# Shaping a nanobody against a Streptomyces DeoR family regulator

The starting design is a 124-residue nanobody (VHH) modelled against a DeoR family transcriptional regulator from Streptomyces, possibly just one domain of it. Every structure and binding outcome here comes from computation, and nothing has been measured.

Target sequence: MTREERWRRLLDLLVERDGLEVEAAAEALGVSAATIRRDLDRLAEQQLLVRTRGGAVPHGVSYELPLRYRTS

Starting nanobody: QVQLVESGGGLVQTGDSLRLSCAASGRTSSITAMGWFRQAPGKERELVAAIILIIGHEYYADFAKGRFTISRDNAKNMLYLRMSSLKPEDTAVYYCAAMKNFRRLSGAENYDYWGQGTQVTVSS

The two are predicted to dock like this:
């Protein structure tokens, strides 16, 4: 699996699932967690995603509602 | 700030080919994907094809597969759509669009920058 194909599959997972976790992506793609972490770091540098502690999320997706969304 | 300018539209016959061009200018380094949308009268804009710039992955709507080819010239900041085997149902205004933050390619709401559009009319 080329780096380009792996990155495409990571971006597909990211968008389909509104995020991804390193360990689940490593298992799904059959590569090491270290490889996934390096890939996610490079994709974040290219502004294709936002890193989280254990994975990544798309830009503009909230895993938790910020206080500004809760009420008026 | 990114500006997009389409060209190459026009009137053609069924079965003809046509190449659309989109010139991108401004702060284009912030763009993660570009695409072509089309809108026929009375319909919503729909994705025709898109490309994820850093990896070069091309995505096509089902109606475009096998007939249309998206391509990009990185040095010139140009996006192209080569359309072949054109049909009357391809008649629409074609728009170039660009996405800052990567999201689902088929969602028009995810694109931040749009051109003015270029009319393609395919006669029988």
């Amino acid at each position: 699996m080329t780096r380009e194909e792996r990155w495409r599959r990571l971006l597909d997972l990211l968008v389909e699932r509104d995020g991804l976790e390193v360990e689940a992506a490593a298992e799904a793609l059959g590569v090491s967690a270290a490889t996934i972490r390096r890939d996610l770091d490079r994709l974040a540098e290219q502004q294709l995603l936002v890193r989280t502690r254990g994975g990544a999320v798309p830009h503009g997706v909230s895993y938790e509602l910020p206080l500004r969304y809760r009420t008026s | 700030q990114v500006q997009l300018v389409e060209s190459g539209g026009g009137l053609v016959q069924t079965g003809d080919s046509l190449r659309l061009s989109c010139a991108a200018s401004g702060r284009t380094s912030s763009i993660t994907a570009m695409g072509w949308f089309r809108q026929a009268p009375g319909k919503e804009r729909e994705l025709v094809a898109a490309i994820i710039l850093i990896i070069g992955h091309e995505y096509y709507a089902d109606f475009a597969k096998g007939r249309f080819t998206i391509s990009r010239d990185n040095a010139k900041n140009m996006l192209y759509l080569r359309m072949s085997s054109l049909k009357p149902e391809d008649t629409a205004v074609y728009y170039c669009a660009a996405m800052k933050n990567f999201r689902r390619l088929s969602g028009a709401e995810n694109y931040d920058y749009w051109g003015q559009g270029t009319q393609v009319t395919v006669s029988s």

Numbering runs sequentially along each chain and follows no antibody scheme. In CDR1, Thr32 rests on the target's Leu48. In CDR2, Ile54, Ile55 and His57 cover the target's Trp7, Arg8, Gln46 and Leu48, while CDR3 reaches its Leu11, Val15, Leu48 and His59. All mutations are in the nanobody, and each design is compared with the current lead, initially this starting design.

## CDR3 and the target surface around Val15

Design 1. Ser30 makes no lasting contact, while Phe102 lies against the target's Leu11, Val15 and Leu48. What do Ser30Thr and Phe102Ile do together?

Prediction: The pair impairs binding, and the complex cannot be modelled reliably. Isoleucine may cover this hydrophobic patch less well than a ring, though either mutation could be responsible.

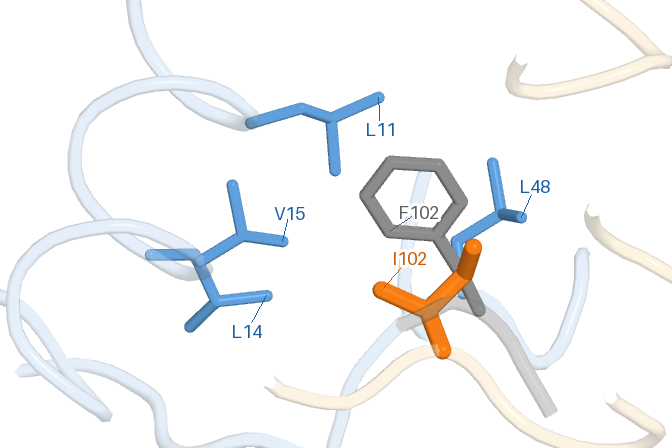
Phe102Ile near the target's Leu11, Val15 and Leu48, with the old side chain gray, the new one orange and target residues blue. Dashes in these pictures mark polar contacts in a single prediction; the text counts only contacts that most of the models share.

Design 2. Arg104 leans on the target's Val15. What happens with Arg104Ala?

Prediction: The effect is negative, and the nanobody's placement is uncertain. Alanine probably lacks the reach of arginine's long side chain.

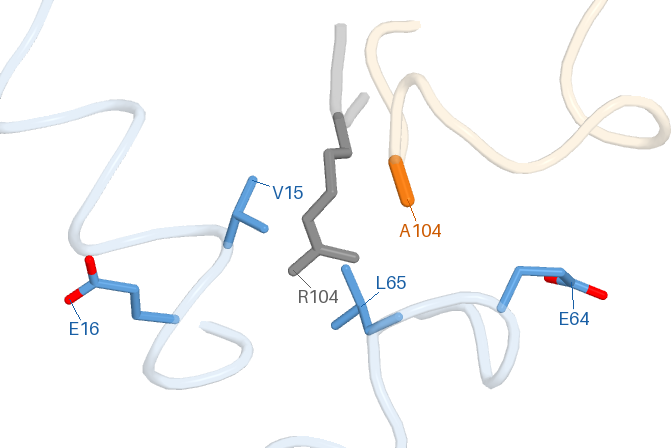
Arg104Ala with the target's Val15, Glu16, Glu64 and Leu65.

Design 3. Ala108 in CDR3 has no regular contact with the target. Does Ala108Pro matter?

Prediction: Binding is about unchanged, although the pose is unreliable. A position outside the interface may simply tolerate proline. The starting design remains the current lead.

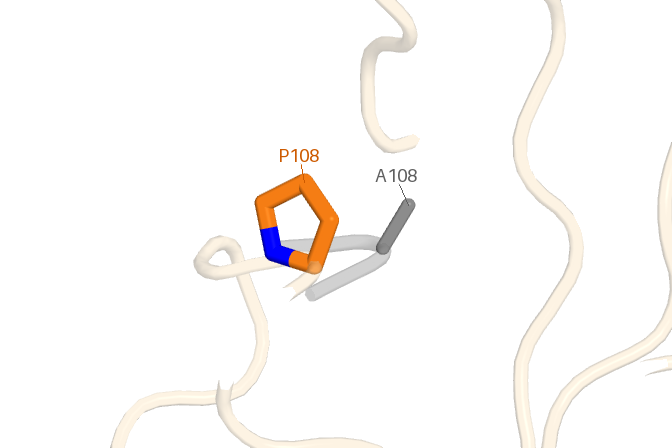
Ala108Pro, with no target residue near enough to draw.

## CDR2 and the target helix bearing Arg8

Design 4. Ile55 touches the target's Trp7 and Arg8, and His57 also meets Arg8. How do Ile55Val and His57Asn fare?

Prediction: Binding improves greatly, and this becomes the current lead. Val55 keeps the old contacts, adds the target's Glu4 and hydrogen-bonds through its backbone to Arg8. Asn57 lies against Arg8 and hydrogen-bonds to its backbone and to Asp12.

Elsewhere, the nanobody's Ile54 gains Trp7, and its Tyr59 gains Val15 and a hydrogen bond to Asp12. Phe102 loses Leu11, and Arg103 loses a hydrogen bond to the target's His59 backbone. Smaller side chains may let CDR2 settle against the helix, but the credit belongs to the pair.

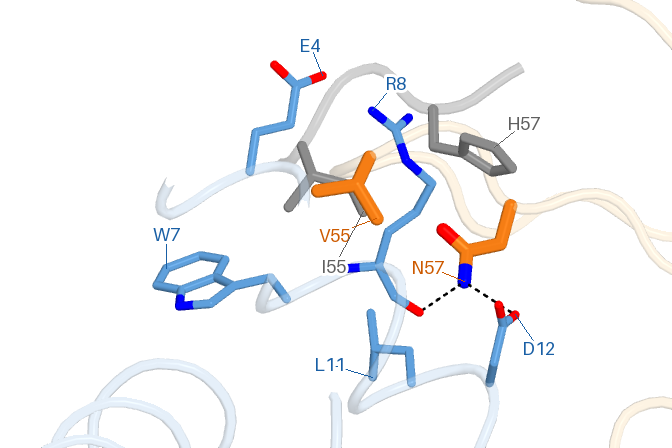
Ile55Val and His57Asn beside the target's Glu4, Trp7, Arg8, Leu11 and Asp12.

Design 5. Thr32 now touches the target's Gln47 and Leu48, Val55 meets Glu4, Trp7 and Arg8, and Arg103 rests on His59. What follows from Thr32Tyr, Val55Leu and Arg103Ser?

Prediction: The effect is strongly negative, with no dependable pose. Larger residues at 32 and 55 could crowd the interface, and serine could give up the His59 contact, but these causes cannot be separated.

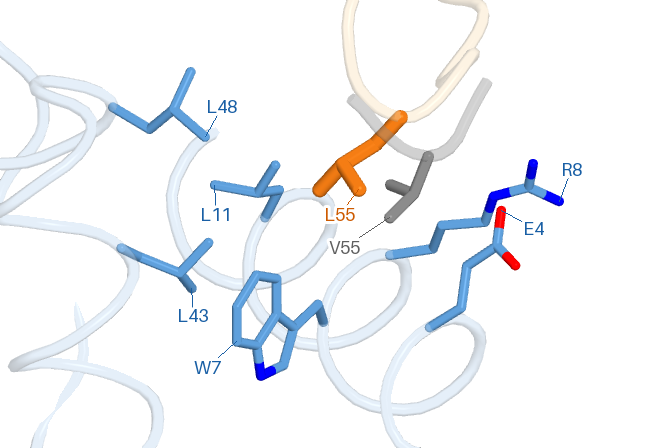
Val55Leu among the target's Glu4, Trp7, Arg8, Leu11, Leu43 and Leu48.

## Around the target's Leu48 and His59

Design 6. In the current lead, Phe102 contacts the target's Leu14, Val15 and Leu48, while its backbone hydrogen-bonds with Gln47 and His59. What does Phe102Leu do?

Prediction: This mutation alone severely impairs binding and leaves the pose unresolved. Hydrophobicity appears insufficient here, and the ring's size and flat shape probably matter.

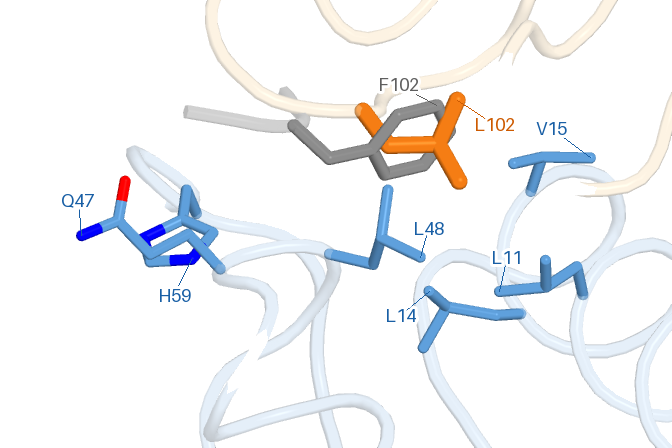
Phe102Leu with the target's Leu14, Val15, Gln47, Leu48 and His59.

Design 7. Ile31 and Ala108 make no persistent contact, and Asn101 touches the target's His59. What is the result of Ile31Leu, Asn101Arg and Ala108Pro?

Prediction: Binding improves, and all three carry forward in the current lead. Arg101 still touches His59, while Leu31 and Pro108 stay off the target. The contacts do not explain the gain, and Ala108Pro alone makes little difference in design 3.

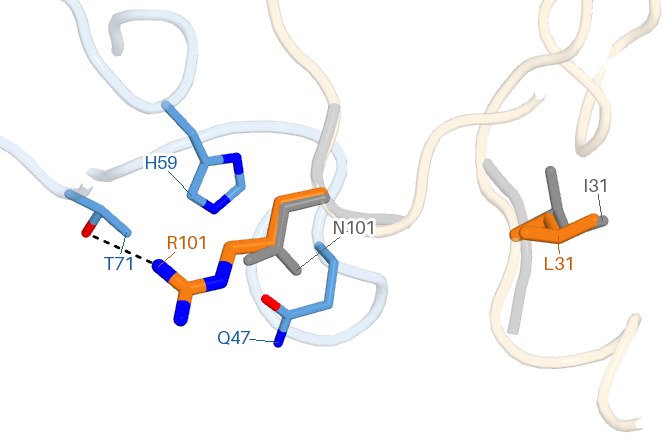
Asn101Arg and Ile31Leu with the target's Gln47, His59 and Thr71.

Design 8. Ile54 sits against the target's Trp7 and Leu48. How does its isomer behave in Ile54Leu?

Prediction: The effect is positive, making this the current lead. Leu54 keeps those contacts and adds Gln46, while neighbouring Val55 gains the target's Leu11. Branching farther from the backbone may suit this largely hydrophobic site better.

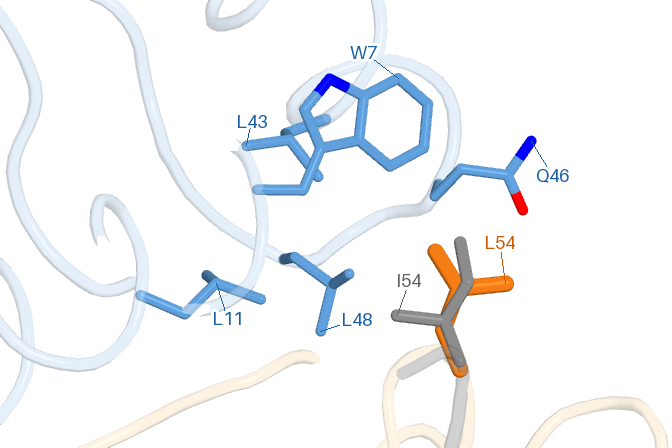
Ile54Leu among the target's Trp7, Leu11, Leu43, Gln46 and Leu48.

Design 9. Arg101 touches the target's His59, Phe102 covers Leu14, Val15 and Leu48, and Arg104 now forms a salt bridge with Asp18. What comes of Arg101Pro, Phe102Leu and Arg104Ser?

Prediction: Binding is heavily impaired. Pro101 still meets His59, and Leu102 keeps the backbone hydrogen bonds and Leu48, but loses Leu14 and Val15. Ser104 only grazes His59, and the salt bridge is gone. Lost hydrophobic coverage and charge pairing may both contribute.

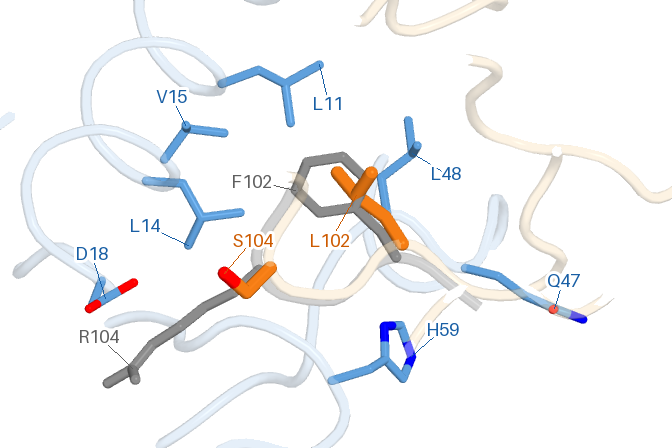
Phe102Leu and Arg104Ser near the target's Leu14, Val15, Asp18, Leu48 and His59.

Design 10. With Phe102 spanning the target's Leu14, Val15 and Leu48, what does Phe102Thr bring?

Prediction: A large negative effect results, and no trustworthy pose emerges. Small, polar threonine probably cannot cover the patch that the ring fills.

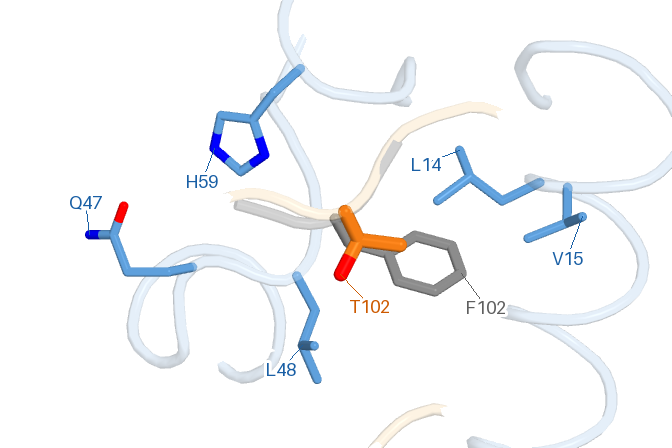
Phe102Thr with the target's Leu14, Val15, Gln47, Leu48 and His59.

## The target's acidic residues, Asp12 and Asp18

Design 11. Asn57 lies against the target's Arg8 and hydrogen-bonds to its backbone and to Asp12. How does another polar residue do in Asn57Thr?

Prediction: Binding is sharply impaired, and the binding mode is uncertain. Threonine's shorter, branched side chain likely cannot reproduce the amide's hydrogen bonds.

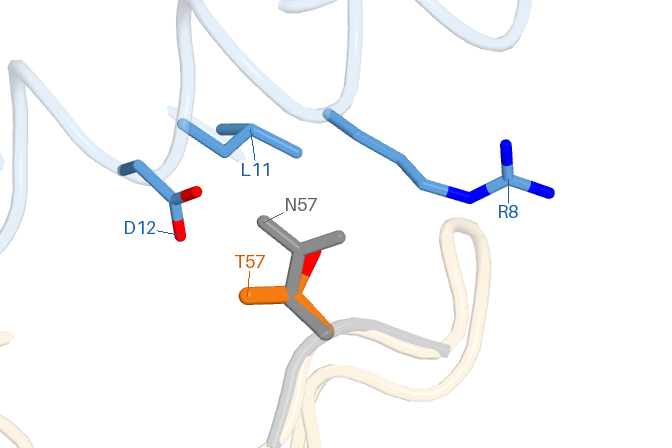
Asn57Thr laid onto the earlier design's pose, near the target's Arg8, Leu11 and Asp12.

Design 12. The nanobody's Tyr59 hydrogen-bonds to the target's Asp12 and rests on Val15. What happens when Tyr59Lys puts a positive charge there?

Prediction: The effect is strongly negative. Lys59 makes no lasting contact, and the pose shifts. Val55 loses Leu11, and Phe102 loses Leu14 and its hydrogen bond with the target's His59 backbone. A flexible, charged chain apparently cannot replace a ring that both covers Val15 and positions a hydroxyl.

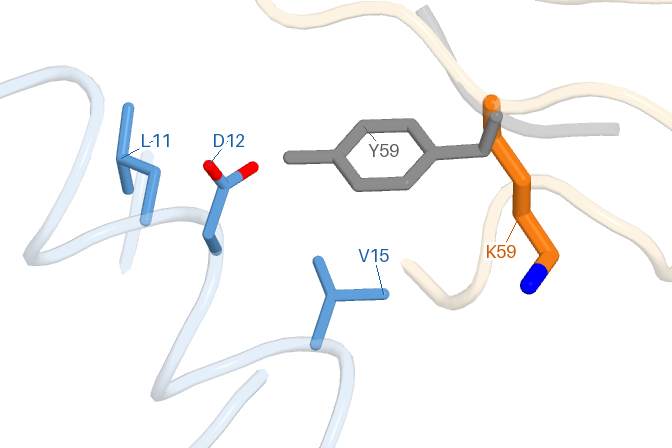
Tyr59Lys beside the target's Leu11, Asp12 and Val15.

Design 13. Phe102 covers the target's Leu14, Val15 and Leu48, Arg104 pairs with Asp18, and Gly107 has no steady partner. What do Phe102Leu, Arg104Ser and Gly107Asp do?

Prediction: Together they greatly impair binding. Leu102 retains Leu48 and hydrogen bonds to the backbones of Gln47 and His59, but misses Leu14 and Val15. Neither Ser104 nor Asp107 engages the target consistently. The losses echo design 9 and suggest the same causes, with Asp107's share unknown.

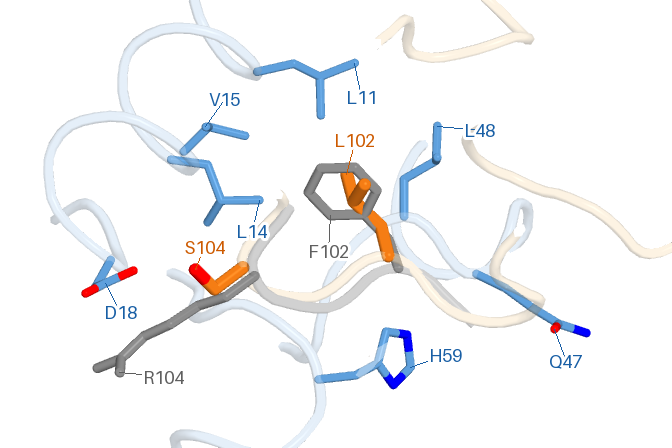
Phe102Leu and Arg104Ser with the target's Leu14, Val15, Asp18, Gln47 and Leu48.

## CDR2 along the target surface from Trp7 to Val15

Design 14. Leu54 touches the target's Trp7, Gln46 and Leu48. What is the effect of Leu54Phe?

Prediction: It is large and negative. Phe54 keeps those contacts and adds Leu43, and the nanobody's Ile52 gains Leu48, but its Leu105 loses Val15. The added contacts do not explain the result, though the bulkier ring may disturb the fit elsewhere.

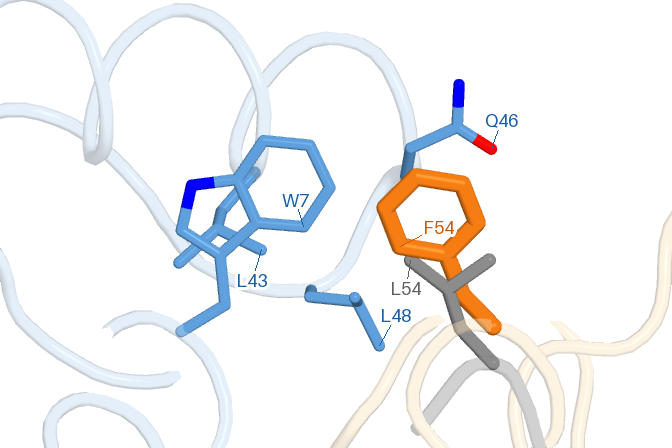
Leu54Phe among the target's Trp7, Leu43, Gln46 and Leu48.

Design 15. Tyr59 meets the target's Asp12 and Val15, Arg101 touches His59, and Arg104 pairs with Asp18. How do Tyr59Arg, Arg101Thr and Arg104Ala fare?

Prediction: Binding suffers badly, and the nanobody cannot be placed with confidence. Losing the tyrosine and the salt bridge could each matter, consistent with earlier designs, but no mutation is isolated here.

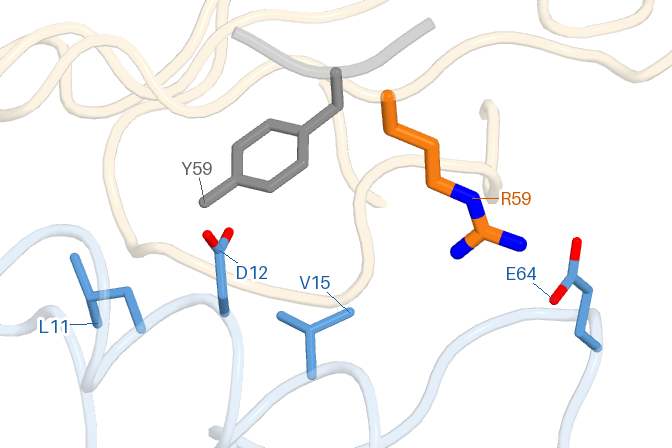
Tyr59Arg near the target's Leu11, Asp12, Val15 and Glu64.

Design 16. Asn57 links the target's Arg8 backbone with Asp12. What does Asn57Arg do?

Prediction: It strongly impairs binding, leaving no reliable pose. Arginine could in principle pair with Asp12, but it is probably too long for this site and may repel Arg8.

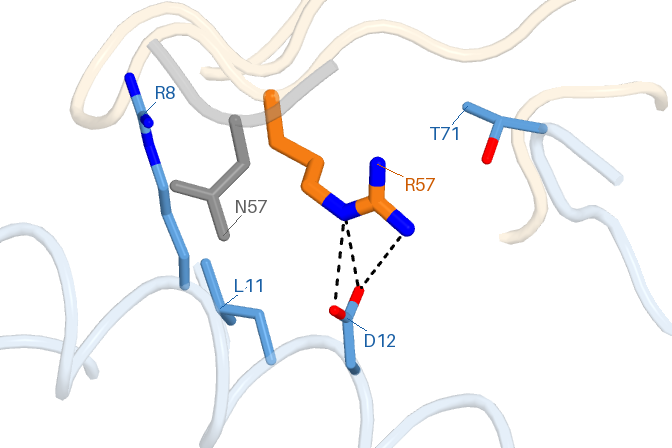
Asn57Arg with the target's Arg8, Leu11, Asp12 and Thr71.

Design 17. Val55 contacts the target's Trp7, Arg8 and Leu11, and Asn57 hydrogen-bonds with Arg8 and Asp12. What follows from Val55Gln and Asn57Glu?

Prediction: The effect is very negative, and the pose is in doubt. Glutamine brings a longer, polar chain to a largely hydrophobic spot, while glutamate cannot normally donate hydrogen bonds and may repel Asp12. Either could account for the loss.

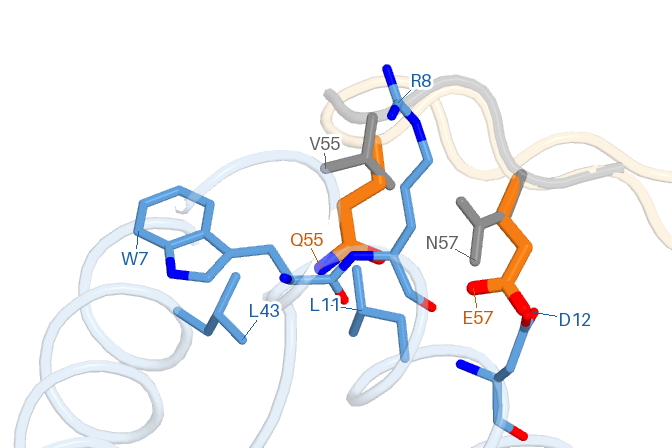
Val55Gln and Asn57Glu laid onto the earlier design's pose, near the target's Trp7, Arg8, Leu11 and Asp12.

## What this target wants from a binder

The best design overall is design 8, carrying Ile31Leu, Ile54Leu, Ile55Val, His57Asn, Asn101Arg and Ala108Pro. Its interface is modelled with confidence, and it is predicted to bind far better than the starting design.

Final nanobody: QVQLVESGGGLVQTGDSLRLSCAASGRTSSLTAMGWFRQAPGKERELVAAIILLVGNEYYADFAKGRFTISRDNAKNMLYLRMSSLKPEDTAVYYCAAMKRFRRLSGPENYDYWGQGTQVTVSS

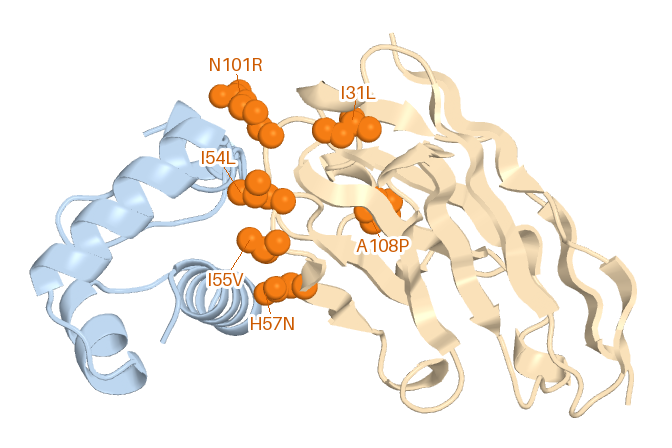
The final complex, with the target pale blue, the nanobody pale orange and side chains that differ from the start as orange spheres.

In CDR2, the predictions favor modestly sized hydrophobic residues: Leu54 against the target's Trp7, Gln46 and Leu48, and Val55 against Trp7, Arg8 and Leu11, although valine is only introduced alongside Asn57. They favor that compact amide at 57, bonding to the Arg8 backbone and Asp12, and tyrosine at 59, joining Asp12 with Val15.

In CDR3, they favor Phe102, with its ring over the target's Leu14, Val15 and Leu48 and its backbone bonded to Gln47 and His59, and Arg104 within reach of Asp18. The nanobody's Thr32, Ile52, Arg101, Arg103 and Leu105 complete the interface, though their individual contributions are untested.

The predictions argue against smaller residues at 102 or 104, phenylalanine at 54, and threonine or arginine at 57. A positive charge at 57 or 59 is not favored merely because Asp12 is close: shape and hydrogen-bond geometry appear to matter more.